# Antibody mutations at the surface of an NTF2 family protein

A loop arginine, met by both backbone and side-chain atoms of the antibody's CDR-H3, distinguishes this site on a nuclear transport factor 2 (NTF2) family protein from Pseudomonadota. Around it, helices and loops present a mixture of acidic, basic and aliphatic residues. All structures here are computed, and every statement about binding is a prediction drawn from the modeled interface rather than a measurement.

Target sequence: MDVTLDSIERETEAILAVERRRQHALIAVDLGALDALFAEDLVHVHSTGRVHDKTALLRHIERKRGFIAIERGALTIRIEGAFAVMTGPMRSLMREADGSTAWMPSFVTQVLRRDAHGWRFISFQLTVDREA

Starting antibody Fv: VH: QVQLQQSGPGLVKPSQTLSLTCAISGDSITSSSYSWNWIRQSPSRGLEWLGRIYYVRQWLNDYALSVKSRITINPDTSKNQFSLQLNSVTPEDTAVYYCARLVITGNLRIDIWGQGTLVTVSS VL: DIQMTQSPSSLSASVGDRVTITCRASQTVDNELAWYQQKPGKAPKLLIYAASNLQSGVPSRFSGSGSGTDFTLTISSLQPEDFATYYCQQLKDDYTFGQGTKVEIK

Co-folded model of the target and the binder:
Amino acid sequence: MDVTLDSIERETEAILAVERRRQHALIAVDLGALDALFAEDLVHVHSTGRVHDKTALLRHIERKRGFIAIERGALTIRIEGAFAVMTGPMRSLMREADGSTAWMPSFVTQVLRRDAHGWRFISFQLTVDREA
Amino acid sequence: QVQLQQSGPGLVKPSQTLSLTCAISGDSITSSSYSWNWIRQSPSRGLEWLGRIYYVRQWLNDYALSVKSRITINPDTSKNQFSLQLNSVTPEDTAVYYCARLVITGNLRIDIWGQGTLVTVSS
Amino acid sequence: DIQMTQSPSSLSASVGDRVTITCRASQTVDNELAWYQQKPGKAPKLLIYAASNLQSGVPSRFSGSGSGTDFTLTISSLQPEDFATYYCQQLKDDYTFGQGTKVEIK
Repeated sequence: MDVTLDSIERETEAILAVERRRQHALIAVDLGALDALFAEDLVHVHSTGRVHDKTALLRHIERKRGFIAIERGALTIRIEGAFAVMTGPMRSLMREADGSTAWMPSFVTQVLRRDAHGWRFISFQLTVDREA
Repeated sequence: QVQLQQSGPGLVKPSQTLSLTCAISGDSITSSSYSWNWIRQSPSRGLEWLGRIYYVRQWLNDYALSVKSRITINPDTSKNQFSLQLNSVTPEDTAVYYCARLVITGNLRIDIWGQGTLVTVSS
Repeated sequence: DIQMTQSPSSLSASVGDRVTITCRASQTVDNELAWYQQKPGKAPKLLIYAASNLQSGVPSRFSGSGSGTDFTLTISSLQPEDFATYYCQQLKDDYTFGQGTKVEIK
């Protein structure tokens, strides 16, 4: 399929909007919104090394309900044809099993693919920042 | 306005299968905002969540450990209904059975209940 | 399995009284706690969710507080229509209910 990009600036803003919608949907546990934002071939790698496909991740999010807040630092976005690589800090306020809350600092690499319907996530990998 | 209407027999013999149906009006059983639940209430056990089904890309279920070996909850999307089957019943399964809608987008809560069906397990 | 213990099991109060009902979880449920009112012969009715959020259409004299393991439902000024049994429910795992608190009006 031939994908035509209008401009790098316009597509960069579209990618940032998709990331903001992902954050809101995670906090709200909005599974319908997440389903629309994730590609069918999504690979999600957790900080523990556990890997989920799209269906397993959506069930995990529904059951865990772990995100209270998400903050991002400066994001670097590189667009190569129909793909984009986005990297940058993520700091998550997490609900812990014992009822406490804790911030988890990390650095994230995300890959998106553009199709006729817009940008969708195809890969997510997070490394916990143990030196922060 | 969303309503849940229950149906099914009120008398079941021991060792047989308890079977109830819940019809949904004003909403779709495949909505990603909700799960569809069965709850029962008896004098000896109080209110007891039994299980749920919901649709996210496929049908998913969760069952309470106390009944997991005996319970099945099935959707019927063509009729916009879901069912409860509880196998091998005993008099301890005598209860008022409710179907219920549980919100799964955002904070979890049961916001709509069916009218309740008394099921007596007696020989 | 998270057990929910309500207290008291019953109470009697006069119209206008402040009524407090407690619910204790055997382990933390964060804020995943709902309160229901049930009148004889009727299904339960949602009052409070996420420990403190008032459900639409519920009178403001009802309020909830707490987090973790200890939760409270308060009726600031008891009305004759508040005669009912009240249940808490945790929604973190297996969605268990408390045993109920019956409120009787003197």

Antibody residues are marked HC (heavy chain) or LC (light chain), and unmarked residues belong to the target. Numbering is sequential along each chain. Each trial modifies the current lead, initially the starting Fv, and is compared with it.

## Trial 1: LC D30N and LC N53T

Together, LC D30N and LC N53T are predicted to be advantageous. In CDR-L1, LC Asn30 still rests against Arg95 but gives up the aspartate's salt bridge, while LC position 53 makes no steady contact before or after. Elsewhere, HC Ser32 gains a hydrogen bond to the Gly32 backbone and HC Ile104 meets Glu62, so the benefit may be indirect. Neither mutation can be credited alone, and both are carried forward.

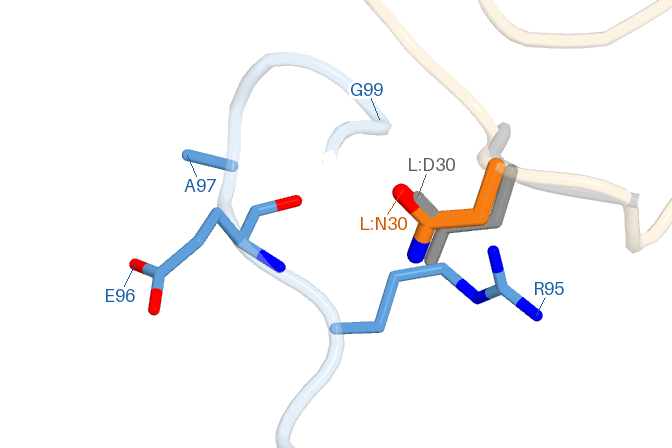
LC D30N near Arg95 and Ala97, with the old side chain in gray, the new one in orange and target residues in blue. Each close-up shows one of several predicted models, with close polar atoms joined by dashes; only those that persist from model to model count as bonds in the text.

## Trial 2: HC R52W and LC N30Y

Combining HC R52W with LC N30Y is predicted to destabilize the complex severely. The variant cannot be placed reliably on the target. Tryptophan cannot reproduce the salt bridge from HC Arg52 in CDR-H2 to Glu62, a plausible cost, although the larger tyrosine beside Arg95 may also contribute.

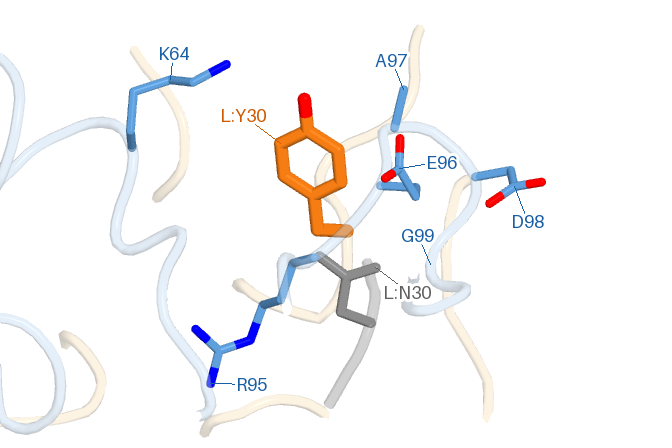
LC N30Y beside the target segment from Arg95 to Gly99.

## Trial 3: HC S32G

HC S32G is expected to hurt greatly. The CDR-H1 serine hydrogen-bonds to the backbone of target Gly32, whereas glycine only grazes Leu31. Losing the hydroxyl, perhaps along with some loop rigidity, probably accounts for the penalty.

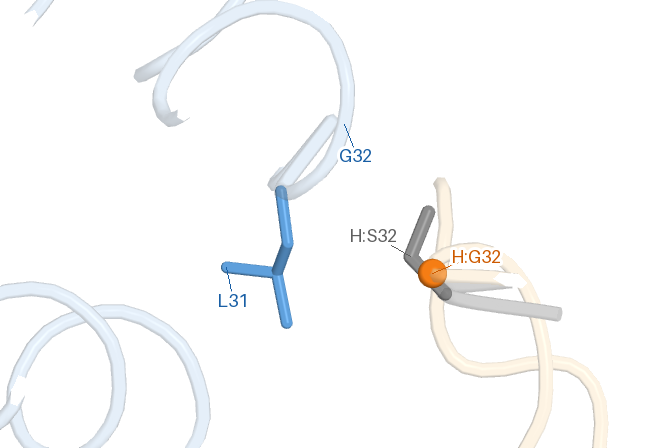
HC S32G with target Leu31 and Gly32.

## Trial 4: HC R57F

With HC R57F, the antibody is predicted to bind far worse. Despite the nearby positive charge of Lys54, this CDR-H2 arginine forms salt bridges with Asp35 and Glu40, hydrogen-bonds to Thr55 and lies against Leu58. Phenylalanine yields no dependable binding geometry, suggesting that nonpolar bulk cannot replace these polar interactions.

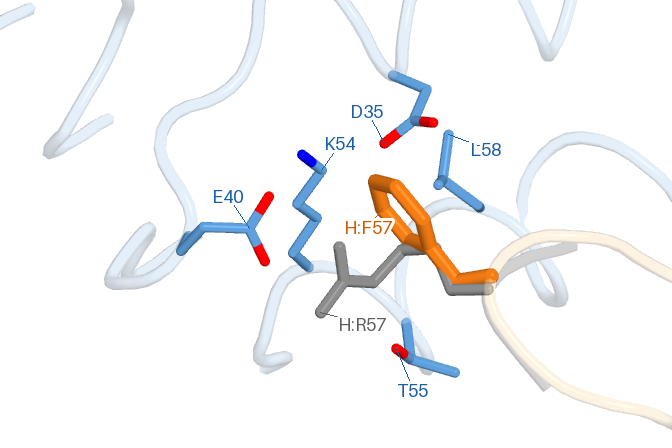
HC R57F, overlaid on the earlier pose, among Asp35, Glu40, Lys54, Thr55 and Leu58.

## Trial 5: HC Q58T and HC L108E

The pair HC Q58T and HC L108E is predicted to be highly damaging. In the current lead, HC Gln58 touches Thr55 and HC Leu108 in CDR-H3 leans on Arg65. A glutamate might seem a natural partner for that arginine, but the variant's placement is too uncertain to show new contacts or assign blame.

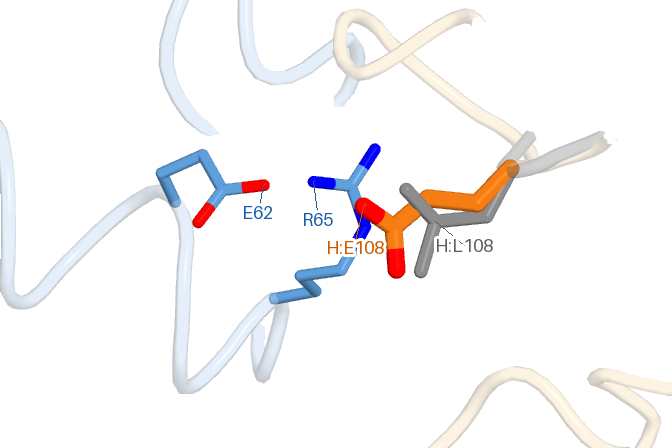
HC L108E, superimposed on the earlier pose, near Glu62 and Arg65.

## Trial 6: HC L108Y

HC L108Y is predicted to destabilize the complex strongly. Tyrosine adds hydrogen bonds to Glu62 and Arg65, and Arg65 also engages LC Glu32 and LC Leu91. However, hydrogen bonds disappear between HC Ile104 and Arg65, HC Ser32 and Gly32, and HC Arg57 and Thr55. The ring appears to gain local contacts by disturbing the wider interface.

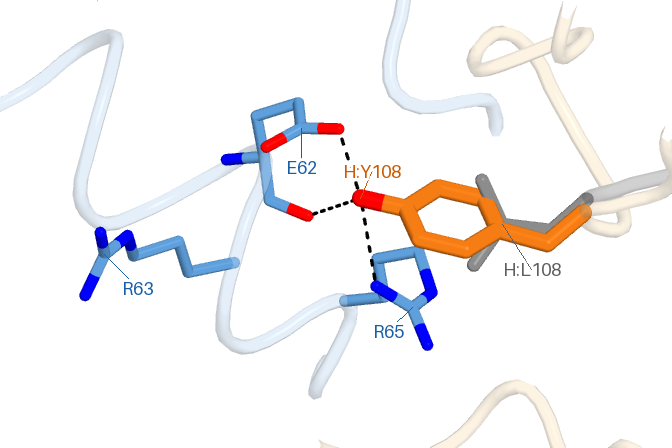
HC L108Y with Glu62, Arg63 and Arg65.

## Trial 7: HC Y54R

Much worse binding is predicted for HC Y54R. The CDR-H2 tyrosine lies against Glu62, and its replacement leaves the antibody without a well-defined position. Arginine could in principle pair with Glu62, but neighboring Arg59 and Arg63 may repel it.

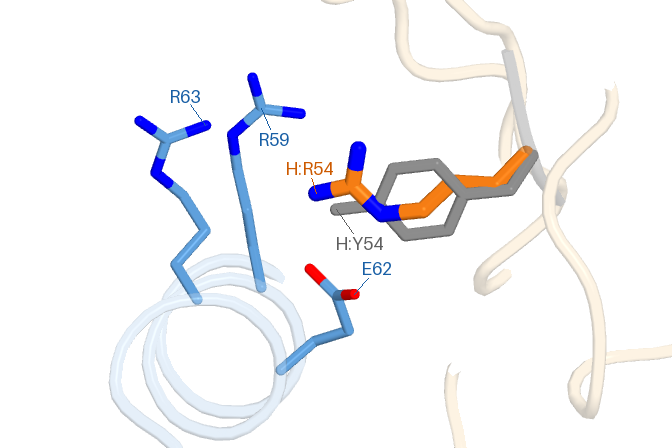
HC Y54R, laid onto the earlier pose, near Arg59, Glu62 and Arg63.

## Trial 8: HC G106H

HC G106H is expected to hurt badly. The backbone of this CDR-H3 glycine hydrogen-bonds to Arg65 and to the Ala28 backbone. No trustworthy arrangement emerges with histidine, which may disfavor the loop shape that glycine allows.

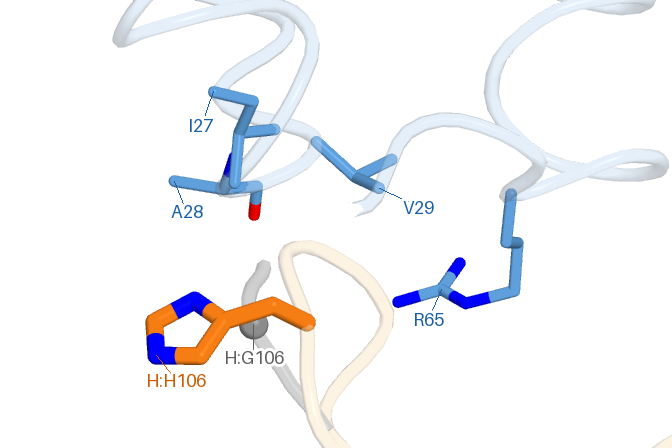
HC G106H, overlaid on the earlier pose, beside Ala28, Val29 and Arg65.

## Trial 9: HC I104V and HC L108N

HC I104V and HC L108N are predicted to be tolerated together, with no clear gain. In CDR-H3, valine keeps the backbone hydrogen bond to Arg65 and the Glu62 contact, and also touches Leu31. Asparagine stays against Arg65 and hydrogen-bonds to it, while LC Glu32 gains a salt bridge there. The cost of desolvating polar groups may offset these additions, and the current lead is unchanged.

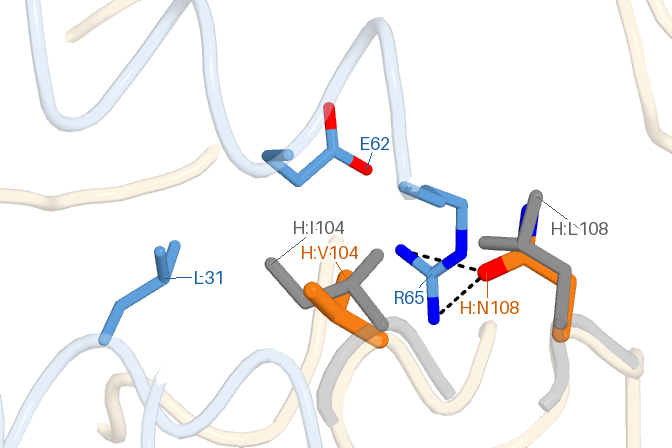
HC I104V and HC L108N with Leu31, Glu62 and Arg65.

## Trial 10: HC T105K

HC T105K is predicted to stabilize the complex. Threonine at this CDR-H3 position merely sits against target Asp30, whereas lysine preserves that contact and adds a salt bridge. Matching the acidic loop residue with a positive charge is the likely source of the gain, and the mutation joins the current lead.

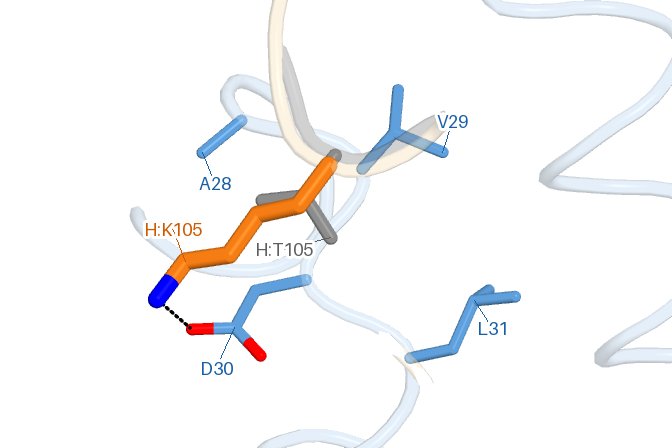
HC T105K beside target Ala28, Val29, Asp30 and Leu31.

## Trial 11: HC G106Y and LC N30D

Introducing HC G106Y with LC N30D is predicted to be very damaging. The modeled complex is too uncertain for its contacts to be read. Because LC N30D restores the aspartate that originally paired with Arg95, suspicion falls on replacing the glycine beside Ala28 and Arg65, though the trial does not separate the two.

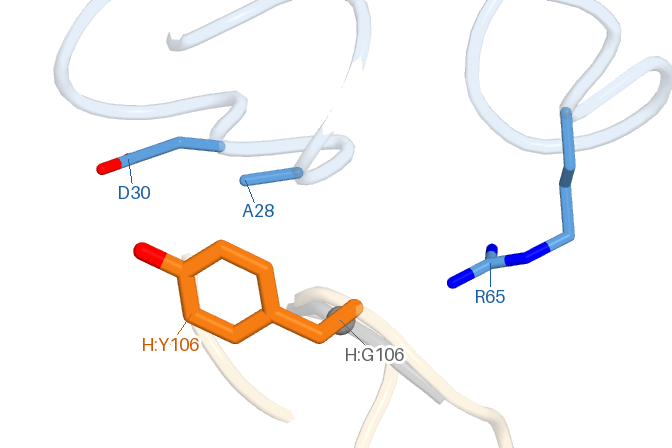
HC G106Y, superimposed on the earlier pose, near target Ala28, Asp30 and Arg65.

## Trial 12: HC Y54F and HC N61E

HC Y54F and HC N61E are jointly expected to help. In CDR-H2, phenylalanine settles against Glu62, where the current lead's tyrosine only brushes Arg59 and Glu62. HC Glu61 retains the asparagine's backbone hydrogen bond to Arg59. Closer ring contact or added negative charge near Arg59 could be responsible, although no new salt bridge appears. Both mutations are kept.

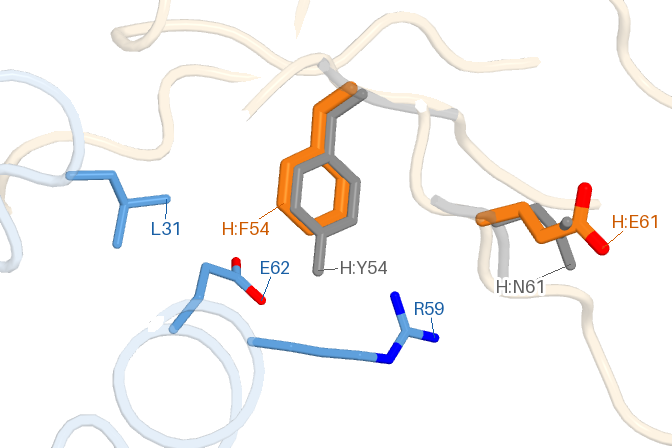
HC Y54F and HC N61E with Leu31, Arg59 and Glu62.

## Trial 13: HC Q58E

HC Q58E is predicted to be essentially neutral. Glutamate contacts Thr55 just as the similarly shaped glutamine does, suggesting that charge matters little at this CDR-H2 position. The current lead keeps glutamine.

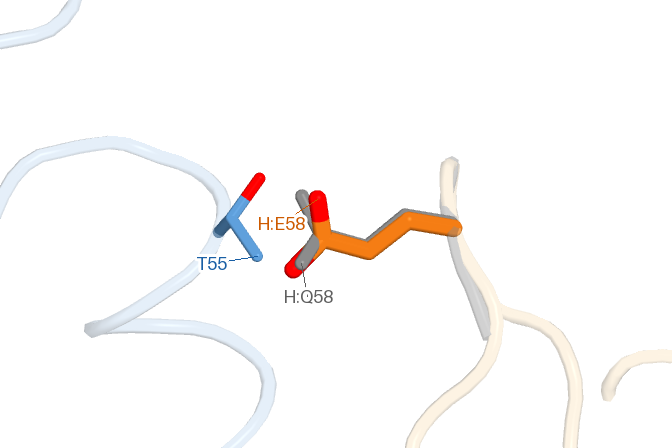
HC Q58E next to Thr55.

## Trial 14: HC L108F

The HC L108F variant is predicted to bind worse. Phenylalanine reaches Glu62 as well as Arg65, and Arg65 pairs with LC Glu32 but loses its hydrogen bonds to the HC Ile104 and HC Gly106 backbones. HC Arg52 also comes close to the like-charged Arg59. As with tyrosine, an aromatic ring here seems to loosen the CDR-H3 backbone's hold on Arg65.

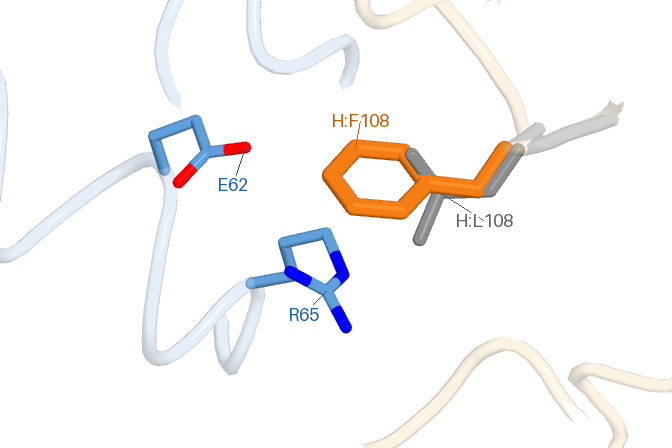
HC L108F with Glu62 and Arg65.

## Trial 15: HC G106F

HC G106F is predicted to destabilize the complex. Phenylalanine preserves the backbone hydrogen bonds to Ala28 and Arg65 and adds packing against Ala28, so the contacts do not explain the loss. Strain in a loop suited to glycine is one possibility.

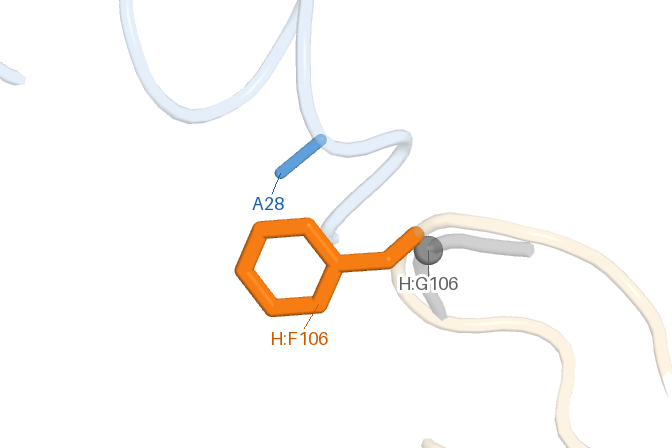
HC G106F beside Ala28.

## Trial 16: HC I104W

HC I104W is expected to hurt severely. Isoleucine hydrogen-bonds to Arg65 through its backbone, while the tryptophan variant finds no convincing fit. Since valine is tolerated alongside HC L108N, the indole may simply be too large.

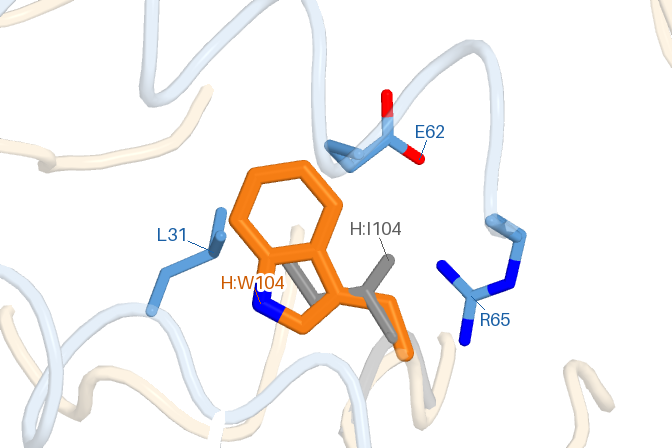
HC I104W among Leu31, Glu62 and Arg65.

## Trial 17: HC L60I and HC G106P

With HC L60I and HC G106P, predicted binding is far worse. Isoleucine maintains the leucine's contact with Arg59, but adjacent HC Glu61 loses its backbone hydrogen bond to that residue. Proline still engages Arg65 and touches Ala28, yet the hydrogen bond to Ala28 is gone, consistent with proline's lack of an amide hydrogen. Either mutation could contribute.

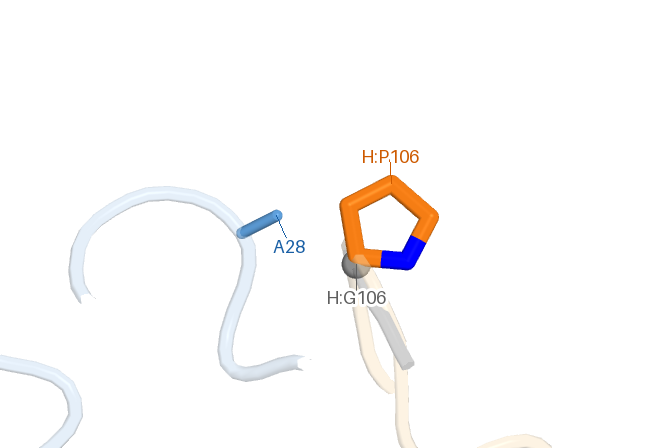
HC G106P next to Ala28.

## The design with LC D30N, LC N53T, HC Y54F, HC N61E and HC T105K

The best design overall is that of trial 12, which includes the mutations from trials 1 and 10. It is predicted to bind far better than the starting Fv, with moderate confidence in the modeled interface.

Final sequence: VH: QVQLQQSGPGLVKPSQTLSLTCAISGDSITSSSYSWNWIRQSPSRGLEWLGRIFYVRQWLEDYALSVKSRITINPDTSKNQFSLQLNSVTPEDTAVYYCARLVIKGNLRIDIWGQGTLVTVSS VL: DIQMTQSPSSLSASVGDRVTITCRASQTVNNELAWYQQKPGKAPKLLIYAASTLQSGVPSRFSGSGSGTDFTLTISSLQPEDFATYYCQQLKDDYTFGQGTKVEIK

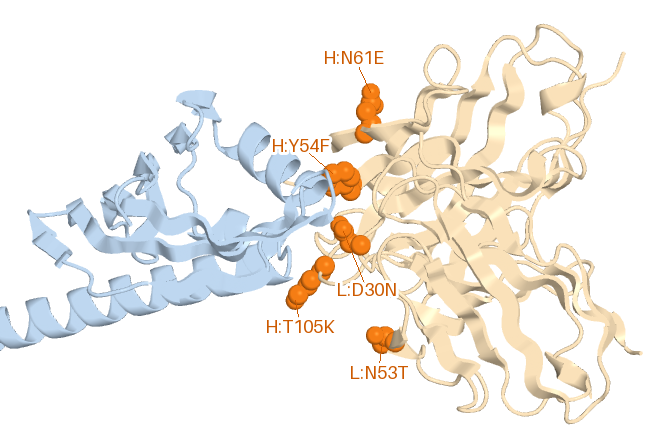
The whole final complex, with the target in pale blue, the antibody in pale orange and side chains that differ from the start as orange spheres.

## What the predictions favor at this site

CDR-H2 and CDR-H3 carry most of the modeled interface, and the predictions favor locally matched charges: HC Arg52 with Glu62, HC Arg57 with Glu40, and HC Lys105 with Asp30. Framework HC Asp62 pairs with Arg59 and Arg63, and HC Val56 covers Leu31 and Leu58, although neither is varied. The preferred combination also has phenylalanine at HC position 54, glutamate at HC position 61 and serine at HC position 32. The light chain contacts Arg95, Ala97 and Asp98, apparently without needing a salt bridge to Arg95.

Around Arg65 and Ala28, the predictions favor intact backbone hydrogen bonds and modest side chains: glycine at HC position 106, an aliphatic residue at HC position 104, and leucine or possibly asparagine at HC position 108. They argue against aromatic rings at these three positions, arginine at HC position 54, and exchanging the CDR-H2 arginines for aromatics. Extra contacts alone do not ensure better predicted binding, particularly when they displace existing hydrogen bonds.